# Minibinder substitutions against a Streptomyces flavoprotein domain-containing protein

Target sequence: MTPQVLYLIACAAGPTQRDVLPKAEAMLVAPLSCTSLNKWANGIADTLAIGLVSEGVNMGVPVLAMPYFNQAQGRQPAVPRSVADLRAQNVKYLDGPAGYELHPPKQGAPAAFPWERALRALEEVVSG

Starting minibinder: GFEVRLYDPEYGRFVRLSFEESLRAQARVLRRLADDDADGDARLVMSFPSLEALREFRRRLRR

Predicted structure:
Amino acid sequence: MTPQVLYLIACAAGPTQRDVLPKAEAMLVAPLSCTSLNKWANGIADTLAIGLVSEGVNMGVPVLAMPYFNQAQGRQPAVPRSVADLRAQNVKYLDGPAGYELHPPKQGAPAAFPWERALRALEEVVSG
Amino acid sequence: GFEVRLYDPEYGRFVRLSFEESLRAQARVLRRLADDDADGDARLVMSFPSLEALREFRRRLRR
């Protein structure tokens, strides 16, 4: 049996479009890898998820992104450009002490990813 | 009552998940990042249909 899937943003053009579009009142993109950050910022929507998030941003849906990658990856020149591009689109990109502070290479702790901090920040954007 | 929709890159679609299923999906994505191989195309997209759904997810997460 094929899994039943509700595509909120993908259903935007269907019969329930008014009831679901944009029924997403908030989106969290986390953890966001360095590769995905750069693809997203450069308009490489090679997955349905990036296309749907980009459409949500253009329709004014609050979107928060929280990175997870190391400091050496963060020094890559494309990263600051990509972050600036997302912020210019009103994406809340939350790094540093208030979000995810990039870890030194080989010192990541994925189990300690700050999900509550990300969700709290997203709620503040929506409420705010 | 609340809904969380999660993009599952293995299936290329959003799926509706229970709270417990959402936590397992979060752990799965993070395990793929565990070897500090961030060149992978890893991300999780969570779509909340309402502020109330987000607040409820957050309340349960803090437990």

All structures here are models, and the effects on binding are estimates drawn from them that have not been tested experimentally.

## L51D, L54Y and R58K

The first candidate changed the binder's second helix. L51 had lain against target E123 and V126, L54 against target L119, L122 and E123, and R58 had formed salt bridges with target E116 and E123.

Computed binding went down, and the starting sequence remained the working design. The complex could not be modeled reliably. An aspartate near target E123 or a bulky tyrosine in the leucine patch may have been unfavorable, but neither was tried alone.

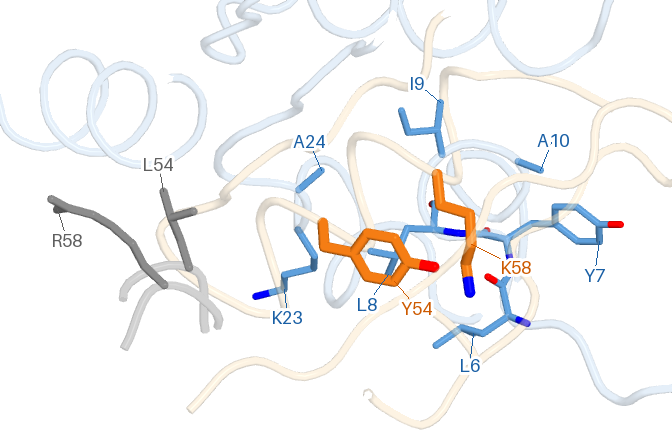
R58K and L54Y with the variant overlaid on the earlier pose, showing old side chains in gray, new ones in orange, and target residues, including L6 to A10, in blue. The close-ups each come from a single predicted structure, whose polar contacts are dashed; only those that persist from model to model count as bonds in the text.

## D39E

Binder D39, in the loop after the first helix, had no persistent contact with the target.

Computed binding stayed about level, so D39 was retained. Glutamate found no lasting partner either, although the binder moved and its R5 met target A10. An extra methylene probably mattered little on an unengaged side chain.

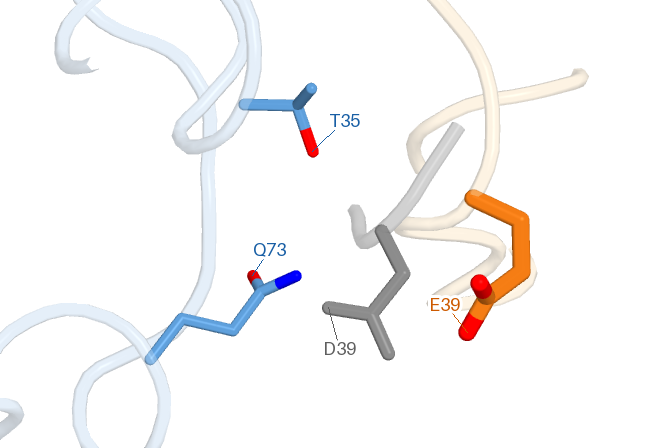
D39E with target T35 and Q73.

## L30A, F48Y and L61F

In the binder's first helix, L30 had rested on target P31, P110, F113 and W115. F48, in the third strand, had contacted target L119 and L122, and L61, in the second helix, target W115 and E116.

This candidate was a poorer predicted binder and was dropped. It had no dependable placement on the target. Shrinking L30 could have left a hydrophobic gap, and the tyrosine hydroxyl may have suited the leucines poorly.

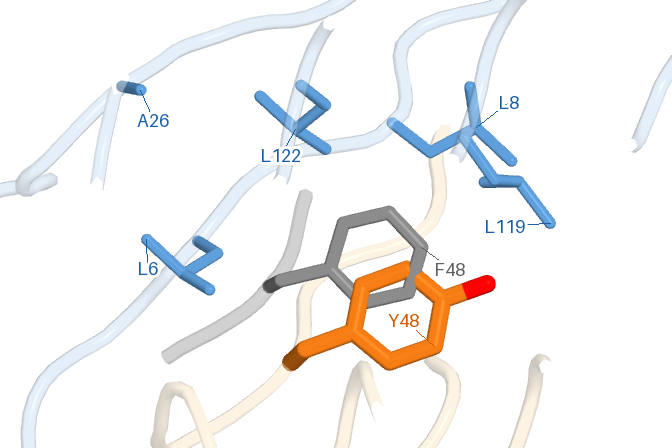
F48Y with target L6, L8, A26, L119 and L122.

## L30V, D41S and L61D

Binder L30 and L61 had both touched target W115. Loop residue D41 had made a hydrogen bond to target S36 and a salt bridge to target K39, while lying near the like-charged target D46.

Computed binding fell, leaving the working design as it was. The binding mode was again uncertain. A shorter side chain at 30 and the missing charge at 41 were plausible causes that could not be separated from L61D.

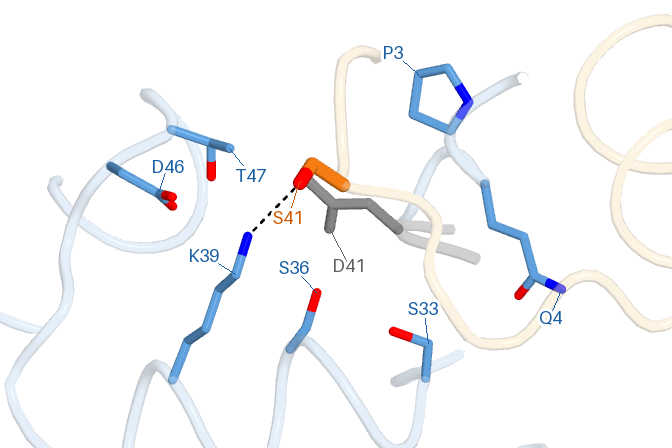
D41S with target S33, S36, K39 and D46.

## G40F, L44V and R58L

The backbone of binder loop residue G40 had hydrogen-bonded to target S33. L44, in the third strand, had touched target W115 and paired with the backbone of target A30. Helical R58 had bridged target E116 and E123.

Computed binding was essentially unchanged, and the substitutions were not kept. In a different pose, F40 grazed target S33 and S36, V44 met target I9, and L58 lay against target W115 and L119. Hydrophobic contact may have offset the lost salt bridges.

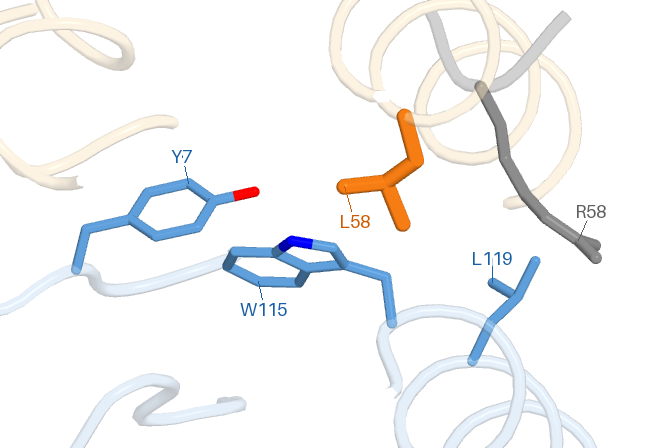
R58L with target Y7, W115 and L119, the old binder overlaid on the new pose.

## Q26R, S47A and P49S

Q26, in the binder's first helix, had leaned on target W115. S47 in the third strand and P49 in the following loop had only brushed the target, around K23 to M27.

Computed binding went up sharply, and this candidate became the working design. R26 stayed on target W115. With the binder repositioned, A47 sat against target Y7, I9 and M27 and made backbone hydrogen bonds to target L8 and A10. S49 bonded to the backbone of target A10 and A12, while binder E3 and R5 paired with target C11 and I9.

Serine supplies a backbone NH and a hydroxyl that proline lacks, and alanine suits a tight nonpolar site. Both may have encouraged strand pairing, though no substitution could be credited individually.

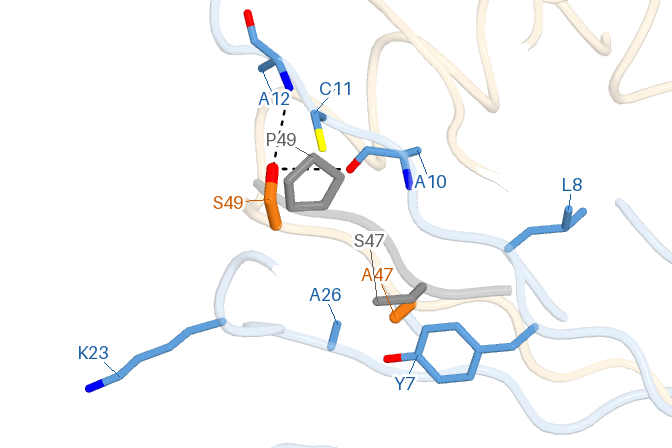
S47A and P49S with target Y7, L8, A10, C11 and A12.

## F14M, D36N and A47P

F14, in the binder's second strand, had contacted target Y7, I9 and L21, and D36, in the first helix, had bonded to the backbone of target K106. A47 had paired with target L8 and A10.

The result, a much poorer predicted binder, was discarded. No trustworthy pose emerged. Proline was the likeliest culprit, since it cannot donate the backbone hydrogen bond used in strand pairing.

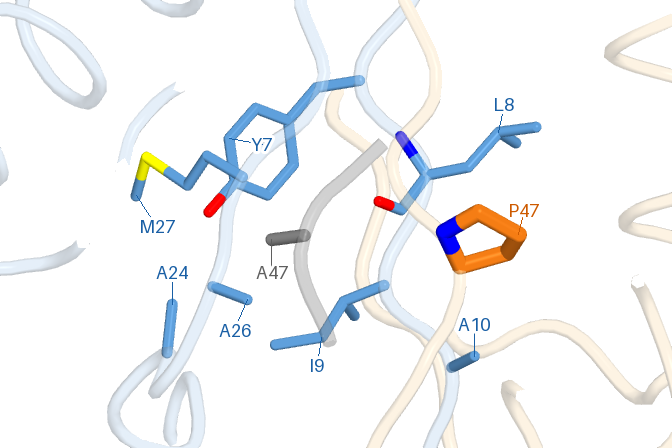
A47P with target Y7 to A10 and M27, the variant overlaid on the earlier pose.

## F14L

This candidate changed only binder F14, the strand residue lying against target Y7, I9 and L21.

Computed binding held roughly steady, and phenylalanine stayed. Leucine touched target V20 and L21, while binder R43 lost target T47 and I50. A nonaromatic hydrophobic side chain apparently sufficed here.

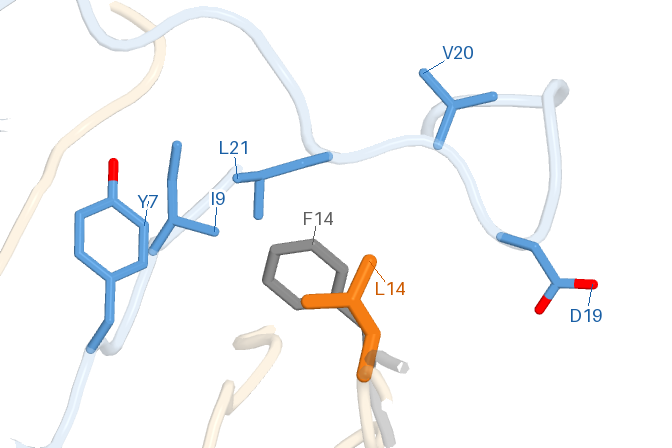
F14L with target Y7, I9, V20 and L21.

## D41M

In the working design, binder loop residue D41 had formed a salt bridge with target K39, close to target D46.

Computed binding dropped steeply, so D41 was kept. The binder moved, M41 merely skimmed target T2, Q4 and V5, and binder E3 and R5 lost their backbone pairing with target C11 and I9. The salt bridge had probably helped position the loop, outweighing any repulsion from target D46.

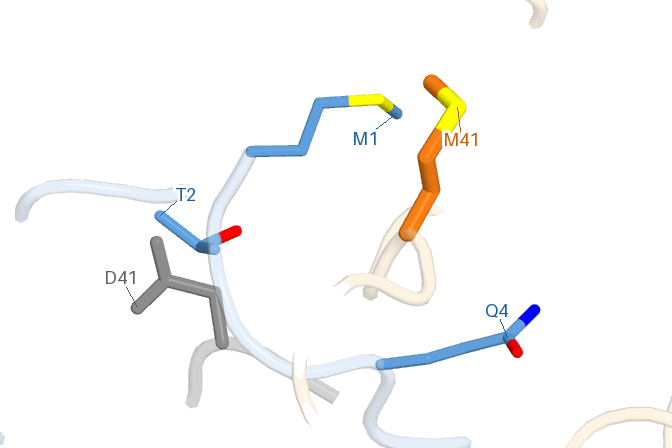
D41M with target M1, T2 and Q4, the old binder overlaid on the new pose.

## A47Y

Binder A47, in the third strand, had fitted against target Y7, I9 and M27 while pairing with the target backbone.

Tyrosine made a far poorer predicted binder and was not adopted. It contacted target L21 instead, and the displaced binder lost the pairing through its E3 and R5. The ring was probably too large for the space alanine had occupied.

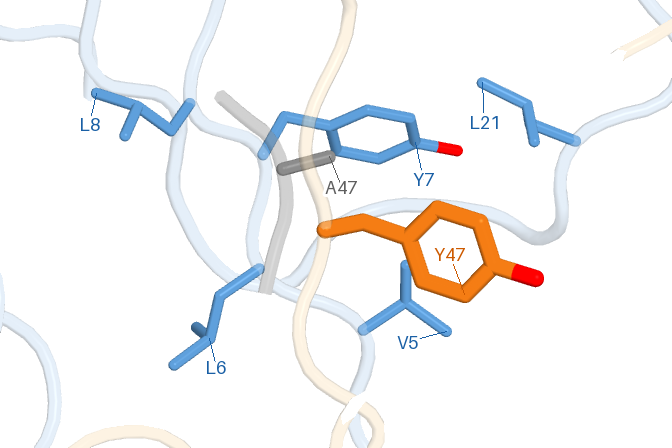
A47Y with target V5 to L8 and L21, the old binder overlaid on the new pose.

## F2R, D36V and D41E

F2, in the binder's first strand, had touched target A10. Helical D36 had bonded to the backbone of target K106, and loop residue D41 had paired with target K39.

Computed binding went down substantially, and the working design stood. E41 kept the salt bridge, but R2 and V36 had no lasting contacts, and binder E3, R5 and Y7 lost their backbone pairing. Losing a hydrophobic contact at 2 and a hydrogen-bond acceptor at 36 may have contributed.

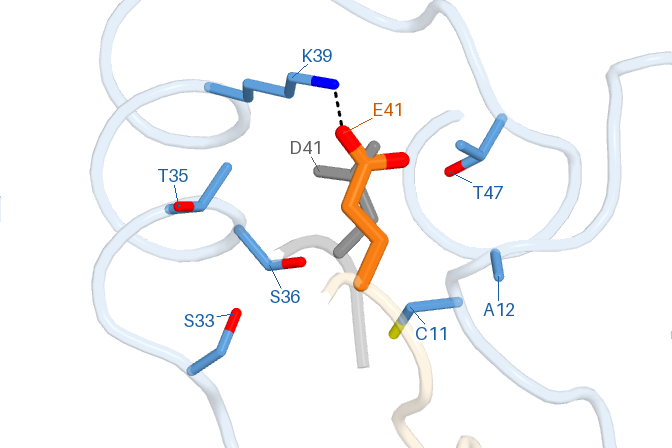
D41E with target S33, T35, S36 and K39.

## D39M

By this stage, binder loop residue D39 had acquired hydrogen bonds to target C34 and T35.

This candidate was a comparable predicted binder and was not carried forward. M39 only grazed target T35. Binder E3 and R5 lost their pairing, while binder Y7 and V45 paired with target L8 and I9, perhaps in compensation. As with D39E, the position seemed tolerant.

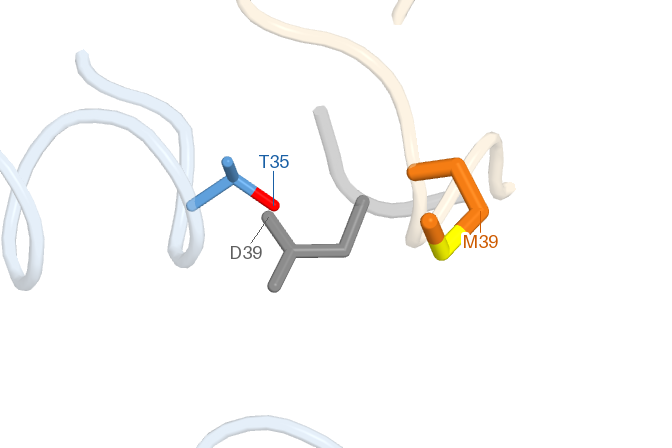
D39M with target T35, the old binder overlaid on the new pose.

## F48V

In the binder's third strand, F48 had reached target A10, A26, L119 and L122, with backbone bonds to target E25 and A26.

Computed binding declined, and F48 remained. Valine preserved those backbone bonds, but its side chain touched only target L122. The binder moved and its first strand lost contacts, suggesting that the ring had filled a space valine could not.

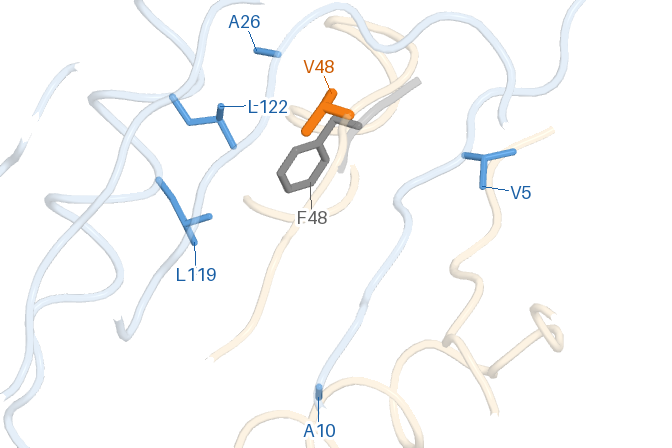
F48V with target A10, A26, L119 and L122.

## L61E

Near the end of the binder's second helix, L61 had been in only marginal contact with target W115 and L119.

Computed binding rose, and L61E joined the working design. E61 lay near the like-charged target E116, so its own contacts did not explain the gain. Elsewhere, binder E3 gained target A13 and binder M46 gained target W115, while binder D39 and R43 lost some hydrogen bonds.

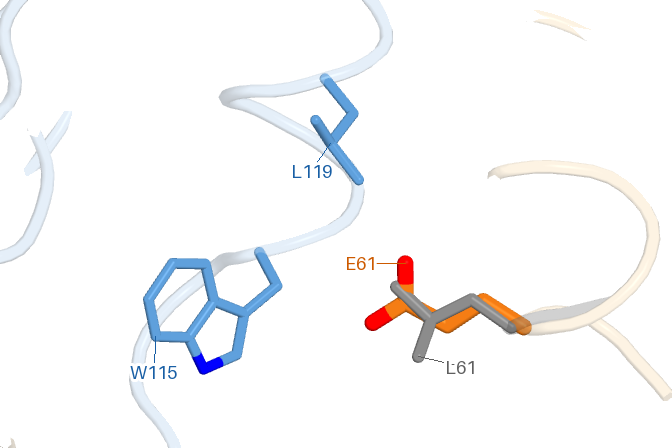
L61E with target W115 and L119.

## G1Q, V29A and G40E

The binder's terminal G1 had made a backbone bond with target A13, and loop residue G40 one with target S33. V29, in the first helix, had contacted target L6 and P31.

This was a markedly poorer predicted binder, and none of it was retained. E40 kept its bond, but Q1 disengaged, A29 lost target L6, and binder R5 no longer paired with target I9 in the altered pose. A loosened terminus and reduced hydrophobic contact may both have mattered.

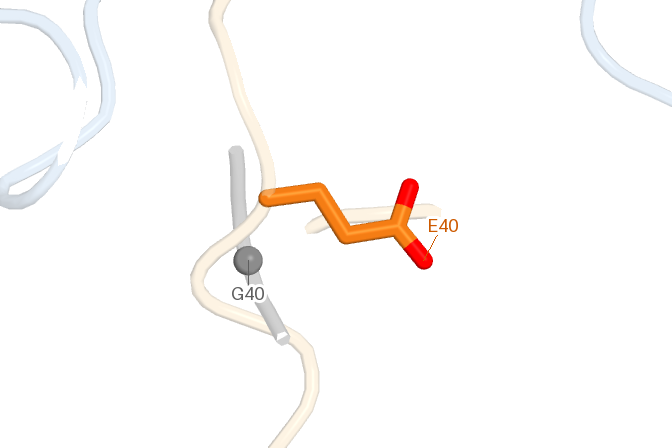
G40E, with no target residue near enough to be drawn.

## G1Q, F2M and F48V

At the start of the binder, G1 had paired with target A13 and F2 had touched target A10. Strand residue F48 had contacted target A10, L119 and L122.

Computed binding fell a long way, so the working design was unchanged. Neither Q1 nor M2 held a contact, and V48 reached target L122 and V126 but missed target A10 and L119. F48V had already been unfavorable alone, and detaching the terminus probably added to the cost.

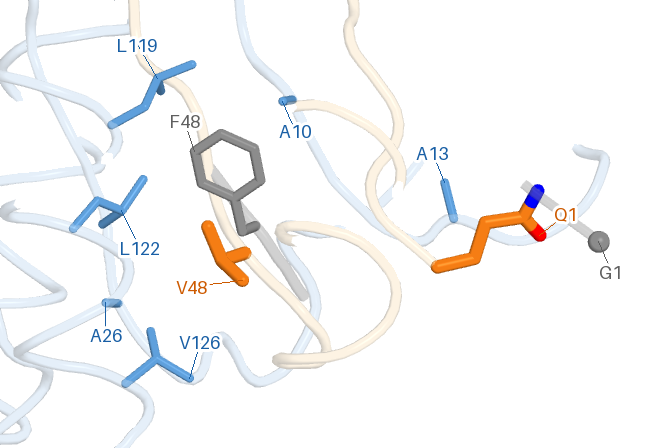
F48V and G1Q with target A10, A13, L119, L122 and V126.

## Y11T, A38G and L44F

Binder loop residues Y11 and A38 had lacked stable target contacts. L44, in the third strand, had touched target L6, L8 and W115 and paired with target A30.

The candidate was a better predicted binder and became the working design. F44 lay against target L8 and A10, with backbone bonds to target A30 and P31. G38 bonded to target Q73, and T11 brushed target T16. The binder's first strand changed register, with E3 pairing with target Q4 instead of C11. The larger ring and more flexible loop may have helped, but their effects were not isolated.

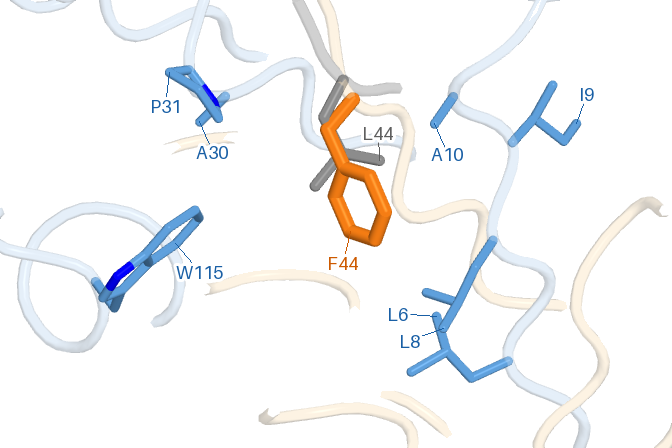
L44F with target L6, L8, A10, A30, P31 and W115.

## L33R, M46V and S49I

In the binder, helical L33 had contacted target P31, S33 and Y68, and strand residue M46 target L6, L8 and L28. Loop residue S49 had hydrogen-bonded to the backbone of target P3 and V5.

Computed binding went down heavily, and the candidate was set aside. Its placement on the target was unreliable. A charge in a largely nonpolar patch, a shorter side chain among the leucines and the loss of the serine hydroxyl were all possible causes.

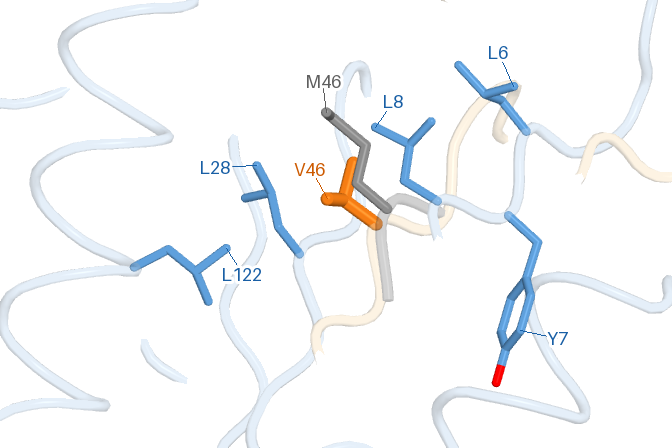
M46V with target L6, L8, L28 and L122.

## R43Y, E56W and R58Y

R43, in the binder's third strand, had hydrogen-bonded to target A10 and S36. In the second helix, E56 had skimmed target Q4, and R58 had formed salt bridges with target E116 and E123.

These substitutions gave a poorer predicted binder and were not kept. Y43 contacted a broad patch including target V29, L32 and I50, W56 met target A10, and Y58 lay along the target helix without salt bridges. The binder's first strand slid back toward its earlier register. The added aromatic contact apparently did not make up for the lost polar interactions and the rearrangement.

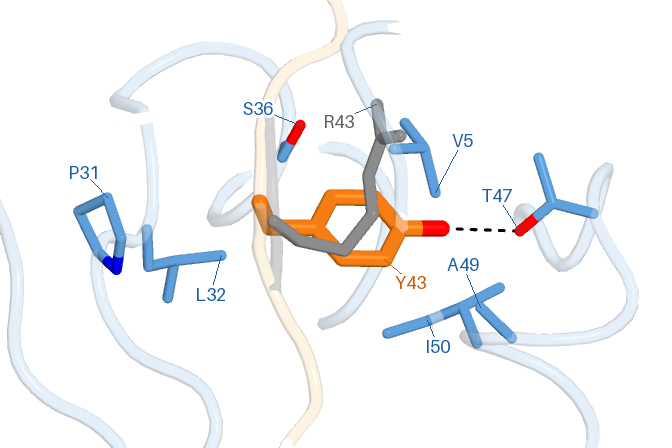
R43Y with target V5, L32, S36, T47, A49 and I50.

## Final design and target preferences

The best design carried Y11T, Q26R, A38G, L44F, S47A, P49S and L61E. It was a far better predicted binder than the start, with a confidently modeled interface.

Final sequence: GFEVRLYDPETGRFVRLSFEESLRARARVLRRLADDDGDGDARFVMAFSSLEALREFRRRERR

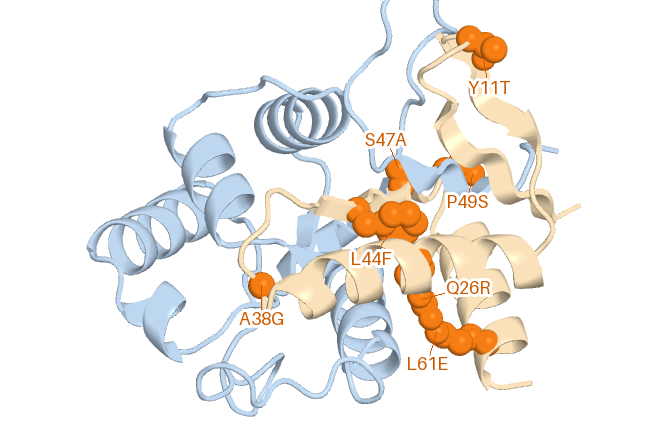
The whole final complex, with the target in pale blue, the binder in pale orange and side chains that differ from the start as orange spheres.

The predictions favored backbone pairing between the binder's first and third strands and target Q4 to I9 and E25 to P31. They favored a small residue at binder 47 and a large hydrophobic one at 48, facing target L119 and L122. Serine at 49 and phenylalanine at 44 belonged to improved combinations.

Binder L30, L33 and M46 covered nonpolar surface around target P31, Y68, W115 and L28, although they were only changed alongside other positions. An acidic residue at binder 41 suited target K39. Binder R58 complemented target E116 and E123 but was replaceable in one combination, and glutamate was preferred to leucine at 61 for unclear reasons. Binder 39, and leucine at 14, offered some freedom.

The models argued against tyrosine at binder 47, valine at 48 and methionine at 41 and, less directly, against proline in the pairing strand, shrinking L30 or disturbing G1 and F2.